The target is a bacteriocin immunity protein from Listeria weihenstephanensis.

Target sequence: MEQGSKQLVHELYNSLEQPDMKEVKDALLKVYAKLKDEDSKDNIALIGPLVKFIYFTAFAQKLHFNEEQNKLIGKLSDIGKTAHPEGLLRPSIRPF

Starting binder sequence: SSRDERELKRLVAEAFEALENGNPPPEEIADRIYELIEQNPSLKKIYERVIRRYYEKRKKELDEAVDDVDEEEIEEIRRELKEKEEKEESD

The two are predicted to dock like this:
């Protein structure tokens, strides 16, 4: 049996002991408050934006996750991608 | 130089493409961006403006997805997660 998104969010939250992880931890708390015990379209719709925020914040603030944390975030990323698998492959962004 | 500015813009676009797909930017792309902005204050200013704009966008998208959670609910959840951690024993 695979872990659900709520359990993964809980494990990731508790693993983030570094002081520079406040924004990531706050996001995990907000999402945890809305996640249901069983994964659903509602859970998946929350997980996609959560993962994007986590990776963007890590890039912007030069945060470093250890191997276990990266594995947990990767599992969450895979869950979030099940909502729109075709749309996620070709993002249309122009930052400049 | 204008060459470095074009390089920065290209690298940031590549990094953002990965991020939009729910992936971290490739490590060498991120490292090169960090190197360029450390060397050049004008590039750092350009980078920081773009990062702030997209951070605000990502934060807004997440906040809309979670549909507002008040501070009392957050504090209750924080206590719940801490209590579960303290009571768990690894068997």
């Amino acid at each position: 049996m695979e872990q659900g998104s709520k359990q993964l969010v809980h494990e990731l939250y508790n693993s983030l002991e570094q002081p520079d992880m406040k924004e990531v931890k706050d996001a995990l708390l907000k999402v945890y408050a809305k996640l249901k015990d069983e994964d659903s379209k509602d859970n998946i719709a929350l997980i996609g934006p959560l993962v994007k925020f986590i990776y963007f914040t890590a890039f912007a603030q030069k945060l470093h996750f250890n191997e276990e944390q990266n594995k947990l975030i990767g599992k969450l990323s895979d869950i979030g991608k099940t909502a729109h698998p075709e749309g996620l492959l070709r993002p249309s962004i122009r930052p400049f | 130089s204008s060459r470095d500015e074009r390089e920065l813009k290209r690298l940031v676009a590549e990094a953002f493409e990965a991020l939009e797909n729910g992936n971290p930017p490739p490590e060498e792309i991120a490292d090169r961006i960090y190197e360029l902005i450390e060397q050049n204050p004008s590039l750092k200013k350009i980078y920081e403006r773009v990062i702030r704009r997209y951070y605000e966008k990502r934060k807004k998208e997440l906040d809309e997805a979670v549909d507002d959670v008040d501070e009392e609910e957050i504090e209750e959840i924080r206590r719940e997660l801490k209590e579960k951690e303290e009571k768990e024993e690894s068997d």

Every structure and binding outcome here comes from computation, not experiment.

The first mutant carries A13→T, G22→Q, K57→R and R58→F. Beforehand, binder A13 grazes target P95, G22 makes a backbone hydrogen bond to target S77, K57 has no steady partner, and R58 rests on target F56. Put simply, these substitutions are predicted to make the binder stick more tightly, and this becomes the parent sequence. Q22 keeps the backbone bond, reaches target G48, K52, G80 and K81, and hydrogen-bonds to the K81 backbone. F58 lies against target K52 and F56. The added packing may help, but no substitution can take sole credit.

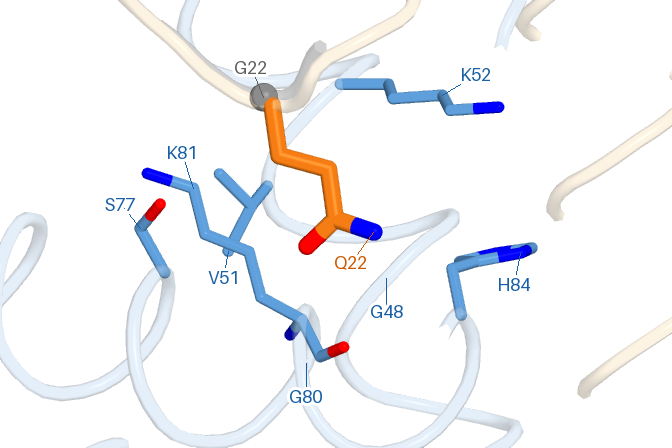
G22→Q near target G48, K52, S77 and K81, with the old side chain gray, the new one orange and target residues blue. Only one of the repeated predictions is pictured each time, with dashes for its possible hydrogen bonds; the text goes by what most predictions agree on, which may be fewer bonds.

Next come R53→E and R78→S. Binder R53 hydrogen-bonds to the backbone of target P95, and R78 leans on target L29. The computed binding call is no change, so the parent stays. E53 loses its bond, while S78 keeps its contact and bonds to target Y13. The effects may cancel, or both may be small.

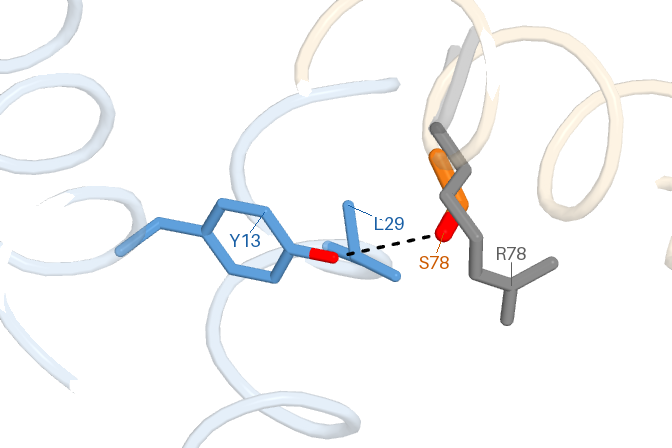
R78→S beside target Y13 and L29.

P24→A changes a loop residue lying on target Y55, and E88→K changes a helix 4 residue with no lasting contact. With both, the predicted hold on the target is unchanged, and neither is kept. Alanine still reaches target Y55 and the lysine finds no partner, so the proline ring looks dispensable.

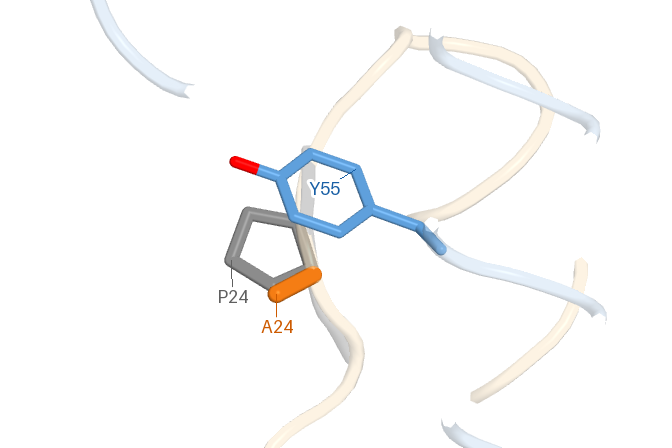
P24→A beside target Y55.

L8→F is paired with the reversion Q22→G. Binder L8 touches target F96, while Q22 spans target G48, K52, G80 and K81. Try the pair and binding holds steady, per the model, leaving the parent in place. F8 still meets target F96, and G22 retains only the backbone bond to target S77. Either the glutamine matters less than its contacts suggest, or F8 compensates.

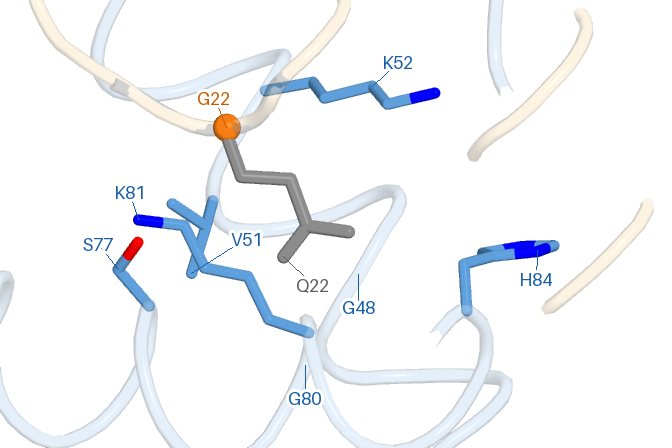
Q22→G near target G48, K52, S77 and K81.

Another mutant combines A15→K, Q22→E, P25→A and I51→N. Binder A15 and P25 touch target F59, Q22 sits by target K52 and K81, and I51 covers target F56 and A60. In the prediction, this set seems strongly unfavorable to binding, and it is dropped. K15, E22 and A25 keep their contacts, but N51 only brushes target F56. Putting a polar amide against this hydrophobic patch is a likely cost, though it is not isolated.

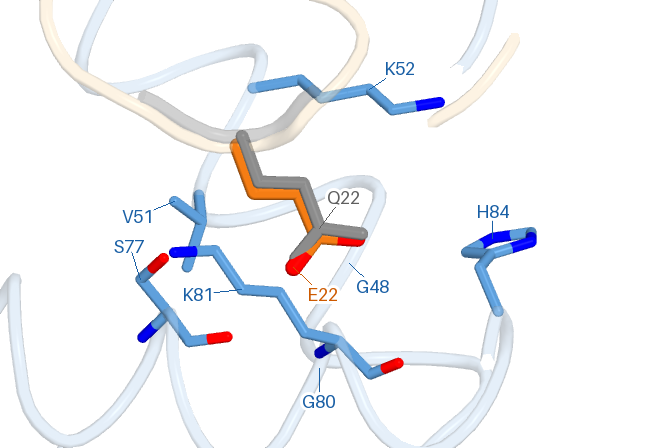
Q22→E near target G48, V51, K52 and K81.

Now take E17→N, I46→V, R53→E and E61→Y. Binder E17 touches target P91, I46 touches target F96, R53 bonds to target P95, and E61 contacts target P49 and salt-bridges to target K52. In short, this mutant is expected to stick less tightly, so the parent stands. V46 keeps its contact, N17 and E53 hardly reach the target, and Y61 moves to target L88. Since R53→E was tolerated earlier, the lost salt bridge or the weaker contact at 17 is a better suspect.

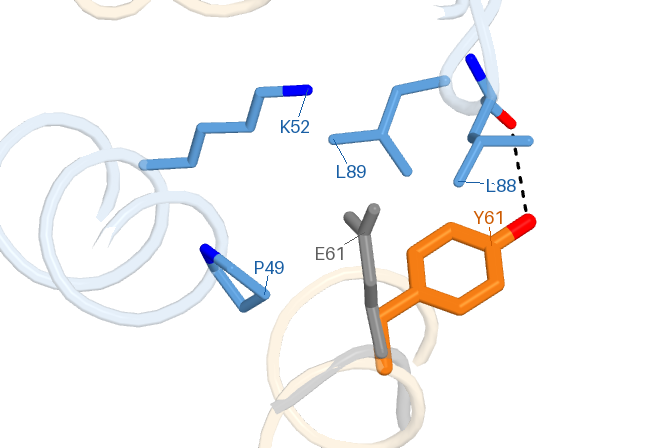
E61→Y with target P49, K52, L88 and L89.

Y34→R, I46→A, Y47→F and L81→V go in together. Binder Y34 meets target K62, I46 meets target F96, Y47 skims target F59, and L81 nestles among target H10, Y13 and Y32. The predicted call is no change, and the set is left behind. F47 now packs against target F59 and V81 keeps its neighbors, but A46 nearly loses contact and R34 puts positive charge beside target K62. Gains and losses plausibly offset.

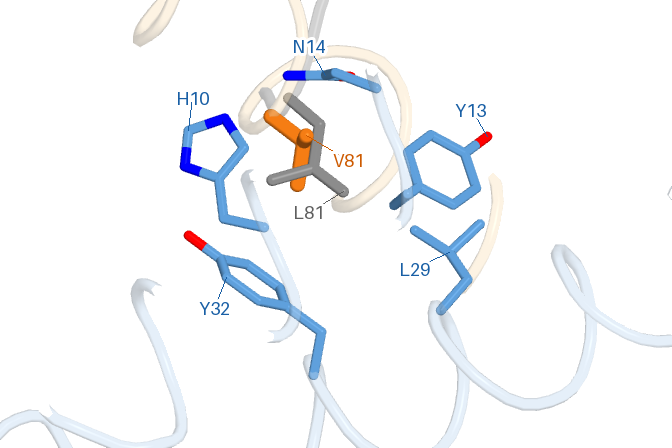
L81→V among target H10, Y13 and Y32.

I51→F and E61→D both fall in helix 3, where I51 covers target F56 and A60 and E61 engages target P49 and K52. With this pair, the modelled hold loosens, so it is discarded. F51 touches the same residues, but the shorter D61 loses the salt bridge, and binder Y55 loses its hydrogen bond to target E23. Too little reach at 61 or too much bulk at 51 could explain it.

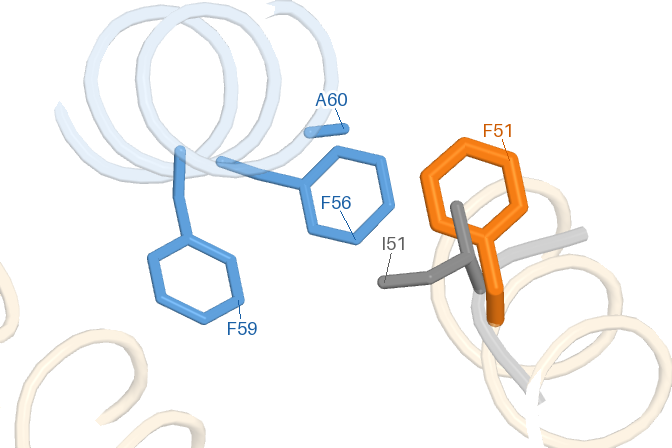
I51→F against target F56, F59 and A60.

In helix 1, K9→M and L19→V replace a lysine on target F96 and a leucine on target Y55 and F56. Try them and computed binding stays level, so the parent is retained. M9 shifts to target P95 and V19 adds target K52, while binder L8, V12 and F16 give up some packing. This looks like an even trade.

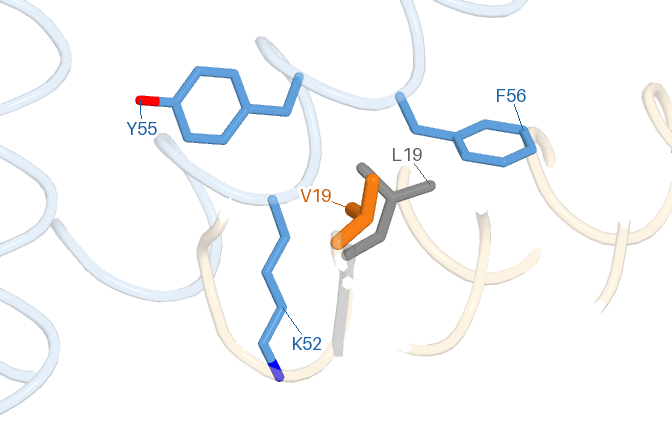
L19→V beside target K52, Y55 and F56.

L8→F returns with P24→Q, at positions touching target F96 and Y55 respectively. Placed in the parent sequence, they seem inconsequential for predicted binding and are not adopted. Both new side chains keep the old partners, suggesting that these positions accept some variety.

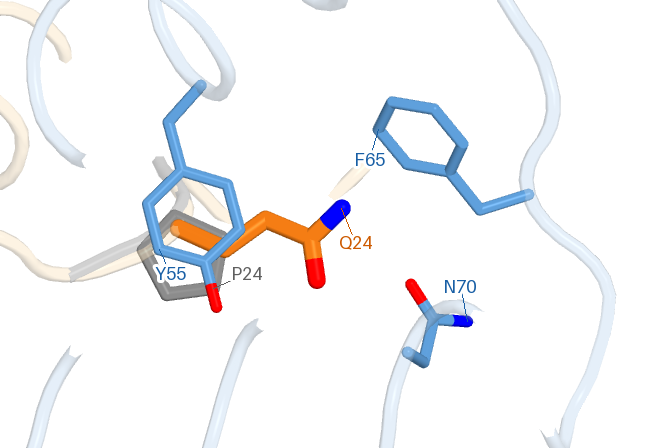
P24→Q with target Y55, F65 and N70.

K59→R and E85→D both preserve charge. Binder K59 lies on target F53 near the positive target K30, and E85 touches target N14 near the negative target E17. Put simply, the binder is predicted to stick just as before, and the parent stays. Both packing contacts survive, and R59 still faces a like charge, so there is probably little to gain.

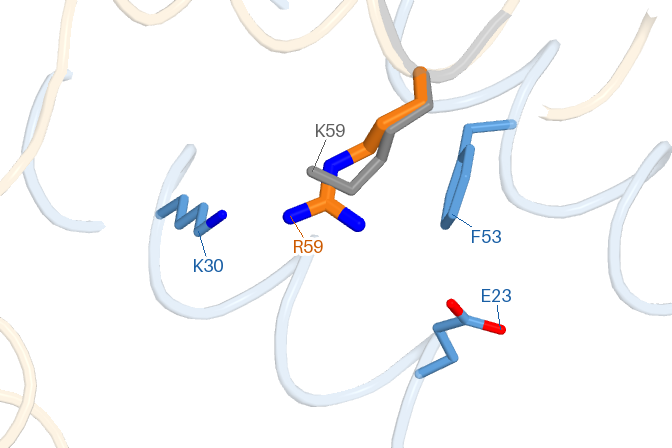
K59→R near target E23, K30 and F53.

Y54→Q and Y55→H replace adjacent binder tyrosines. The first contacts target F56 and P95, and the second contacts target F53 and F56 and hydrogen-bonds to target E23. The modelled binding call is no change, and neither is carried forward. Q54 keeps its partners, and H55 keeps the hydrogen bond while losing target F53. Smaller polar residues apparently do enough of the same job.

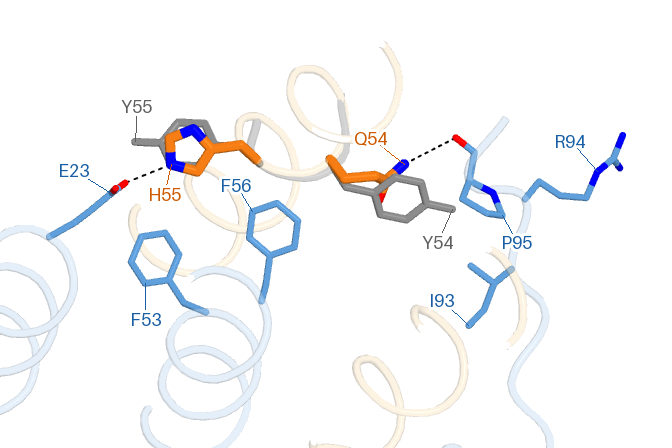
Y54→Q and Y55→H with target E23, F53, F56 and P95.

L19→V and Y47→F now appear together. Binder L19 rests on target Y55 and F56, and Y47 only grazes target F59. With these substitutions, the predicted hold tightens, and this mutant becomes the parent sequence. V19 adds target K52, F47 and binder I33 settle against target F59, and binder E5 and K9 gain contacts with target F96. Removing the hydroxyl may suit the nonpolar surface around target F59. Each substitution appeared earlier in a neutral mutant, so either its companions masked a benefit or the two are needed together.

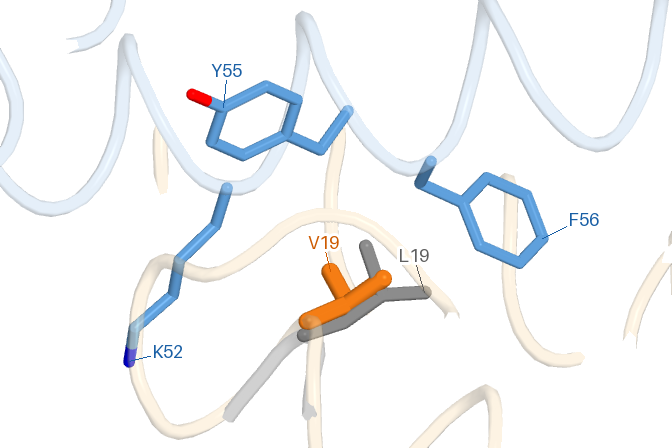
L19→V with target K52, Y55 and F56.

The new parent receives R49→Y, E61→D, L62→E and I77→W. Binder R49 has no steady contact, E61 pairs with target K52, L62 sits among target A27, P49, L50 and F53, and I77 touches target Y32 and A33. Try this set and binding drops, per the model, so it is not kept. Y49 and W77 leave their contacts as they were, but D61 loses the salt bridge and E62 trades most of its packing for a bond to the target L50 backbone. The missing bridge and a charge in a hydrophobic site may both hurt.

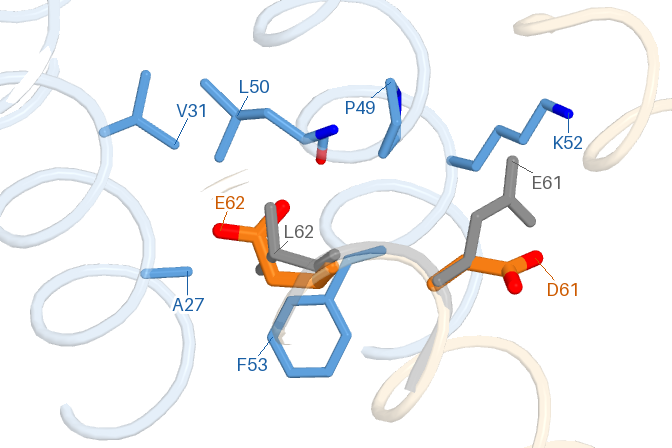
L62→E and E61→D near target A27, P49, L50, K52 and F53.

Consider E5→K, E17→D, I51→F and V69→L. Binder E5 touches target F96, E17 target P91 and I93, I51 target F56, F59 and A60, and V69 target K34. The combination seems highly unfavorable to computed binding and is set aside. K5 loses contact and D17 only brushes target S92, while F51 keeps its partners and L69 gains some. Binder K9, T13 and F16 also lose contacts with the target's C-terminal loop, so a weaker grip there is plausible, perhaps compounded by bulk at 51.

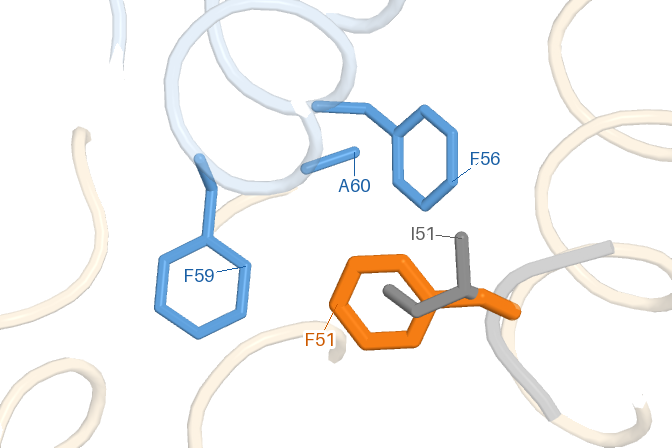
I51→F beside target F56, F59 and A60.

Another mutant brings E17→S, N23→I, E61→Q and A65→T. Binder E17 lies on target P91 and I93, N23 hydrogen-bonds to target K81, E61 salt-bridges to target K52, and A65 touches target P49. Simply put, it is predicted to stick less tightly, and the parent remains. T65 adds a backbone bond to target K34, but S17, I23 and Q61 make only glancing contact. Their lost packing and polar pairings probably outweigh that addition.

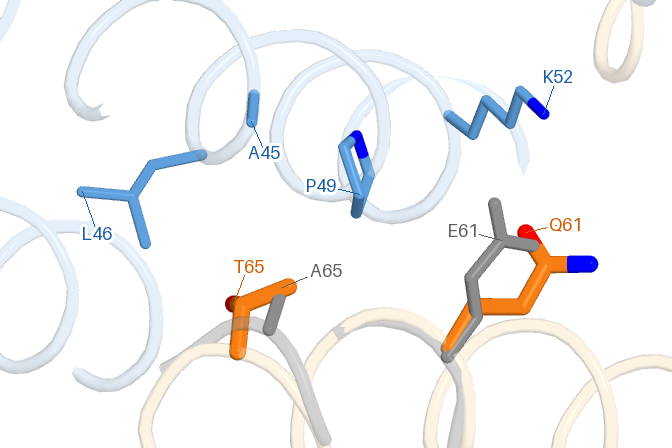
A65→T and E61→Q near target A45, L46, P49 and K52.

K9→Y, V19→Y, R53→L and V69→Y are tested together. Binder K9 bonds to the backbone of target F96 and R53 to that of target R94 and P95. V19 touches target K52, Y55 and F56, and V69 touches target K34. The predicted binding call is a large loss, so none is kept. Y9 and L53 have no steady contact, Y19 swaps target K52 for F59, and Y69 moves to target K30. Releasing the target's C-terminal backbone is a likely cause, though the large ring at 19 may contribute.

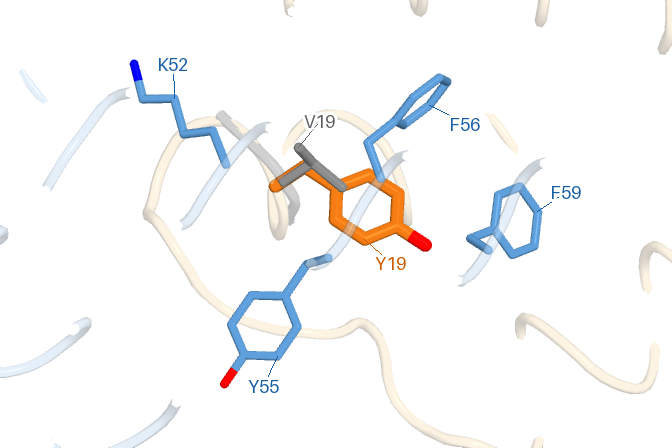
V19→Y among target K52, Y55, F56 and F59.

The best design overall carries A13→T, L19→V, G22→Q, Y47→F, K57→R and R58→F. It is predicted to bind better than the start, with a confidently modelled interface.

Final sequence: SSRDERELKRLVTEAFEAVENQNPPPEEIADRIYELIEQNPSLKKIFERVIRRYYERFKKELDEAVDDVDEEEIEEIRRELKEKEEKEESD

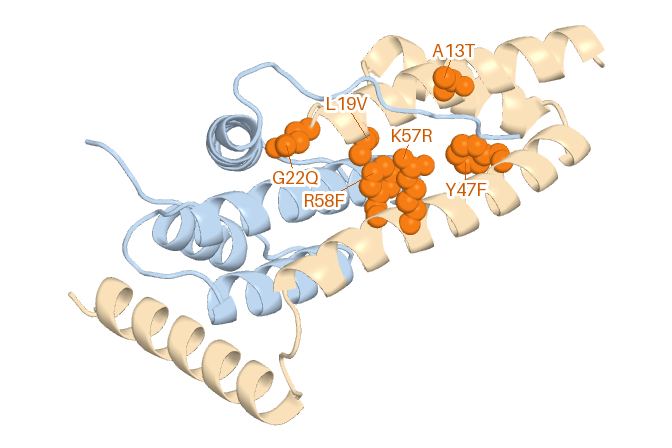
The final complex, with the target pale blue, the binder pale orange and side chains that differ from the start as orange spheres.

The predictions favor a binder that covers the target's aromatic patch of F53, Y55, F56 and F59 with well-fitting hydrophobic side chains. Here those are phenylalanines at binder 16, 47 and 58, and aliphatic residues at 19, 51 and 62. V19 with F47 is the most narrowly defined gain.

Around that patch, the predictions favor glutamate at binder 61 to reach target K52, glutamate at 17 to lie along target P91 and I93, and long hydrogen-bond donors such as K9 and R53 for the target's C-terminal backbone, although each of those donors is replaced without loss in one mutant. Binder positions 8, 24, 54 and 55 look more forgiving.

The substitutions to avoid, all judged from combined mutants, are a polar or aromatic residue at 51, a negative charge at 62, a shorter or uncharged residue at 17 or 61, and tyrosine at 19 alongside the loss of both backbone bonding partners at 9 and 53.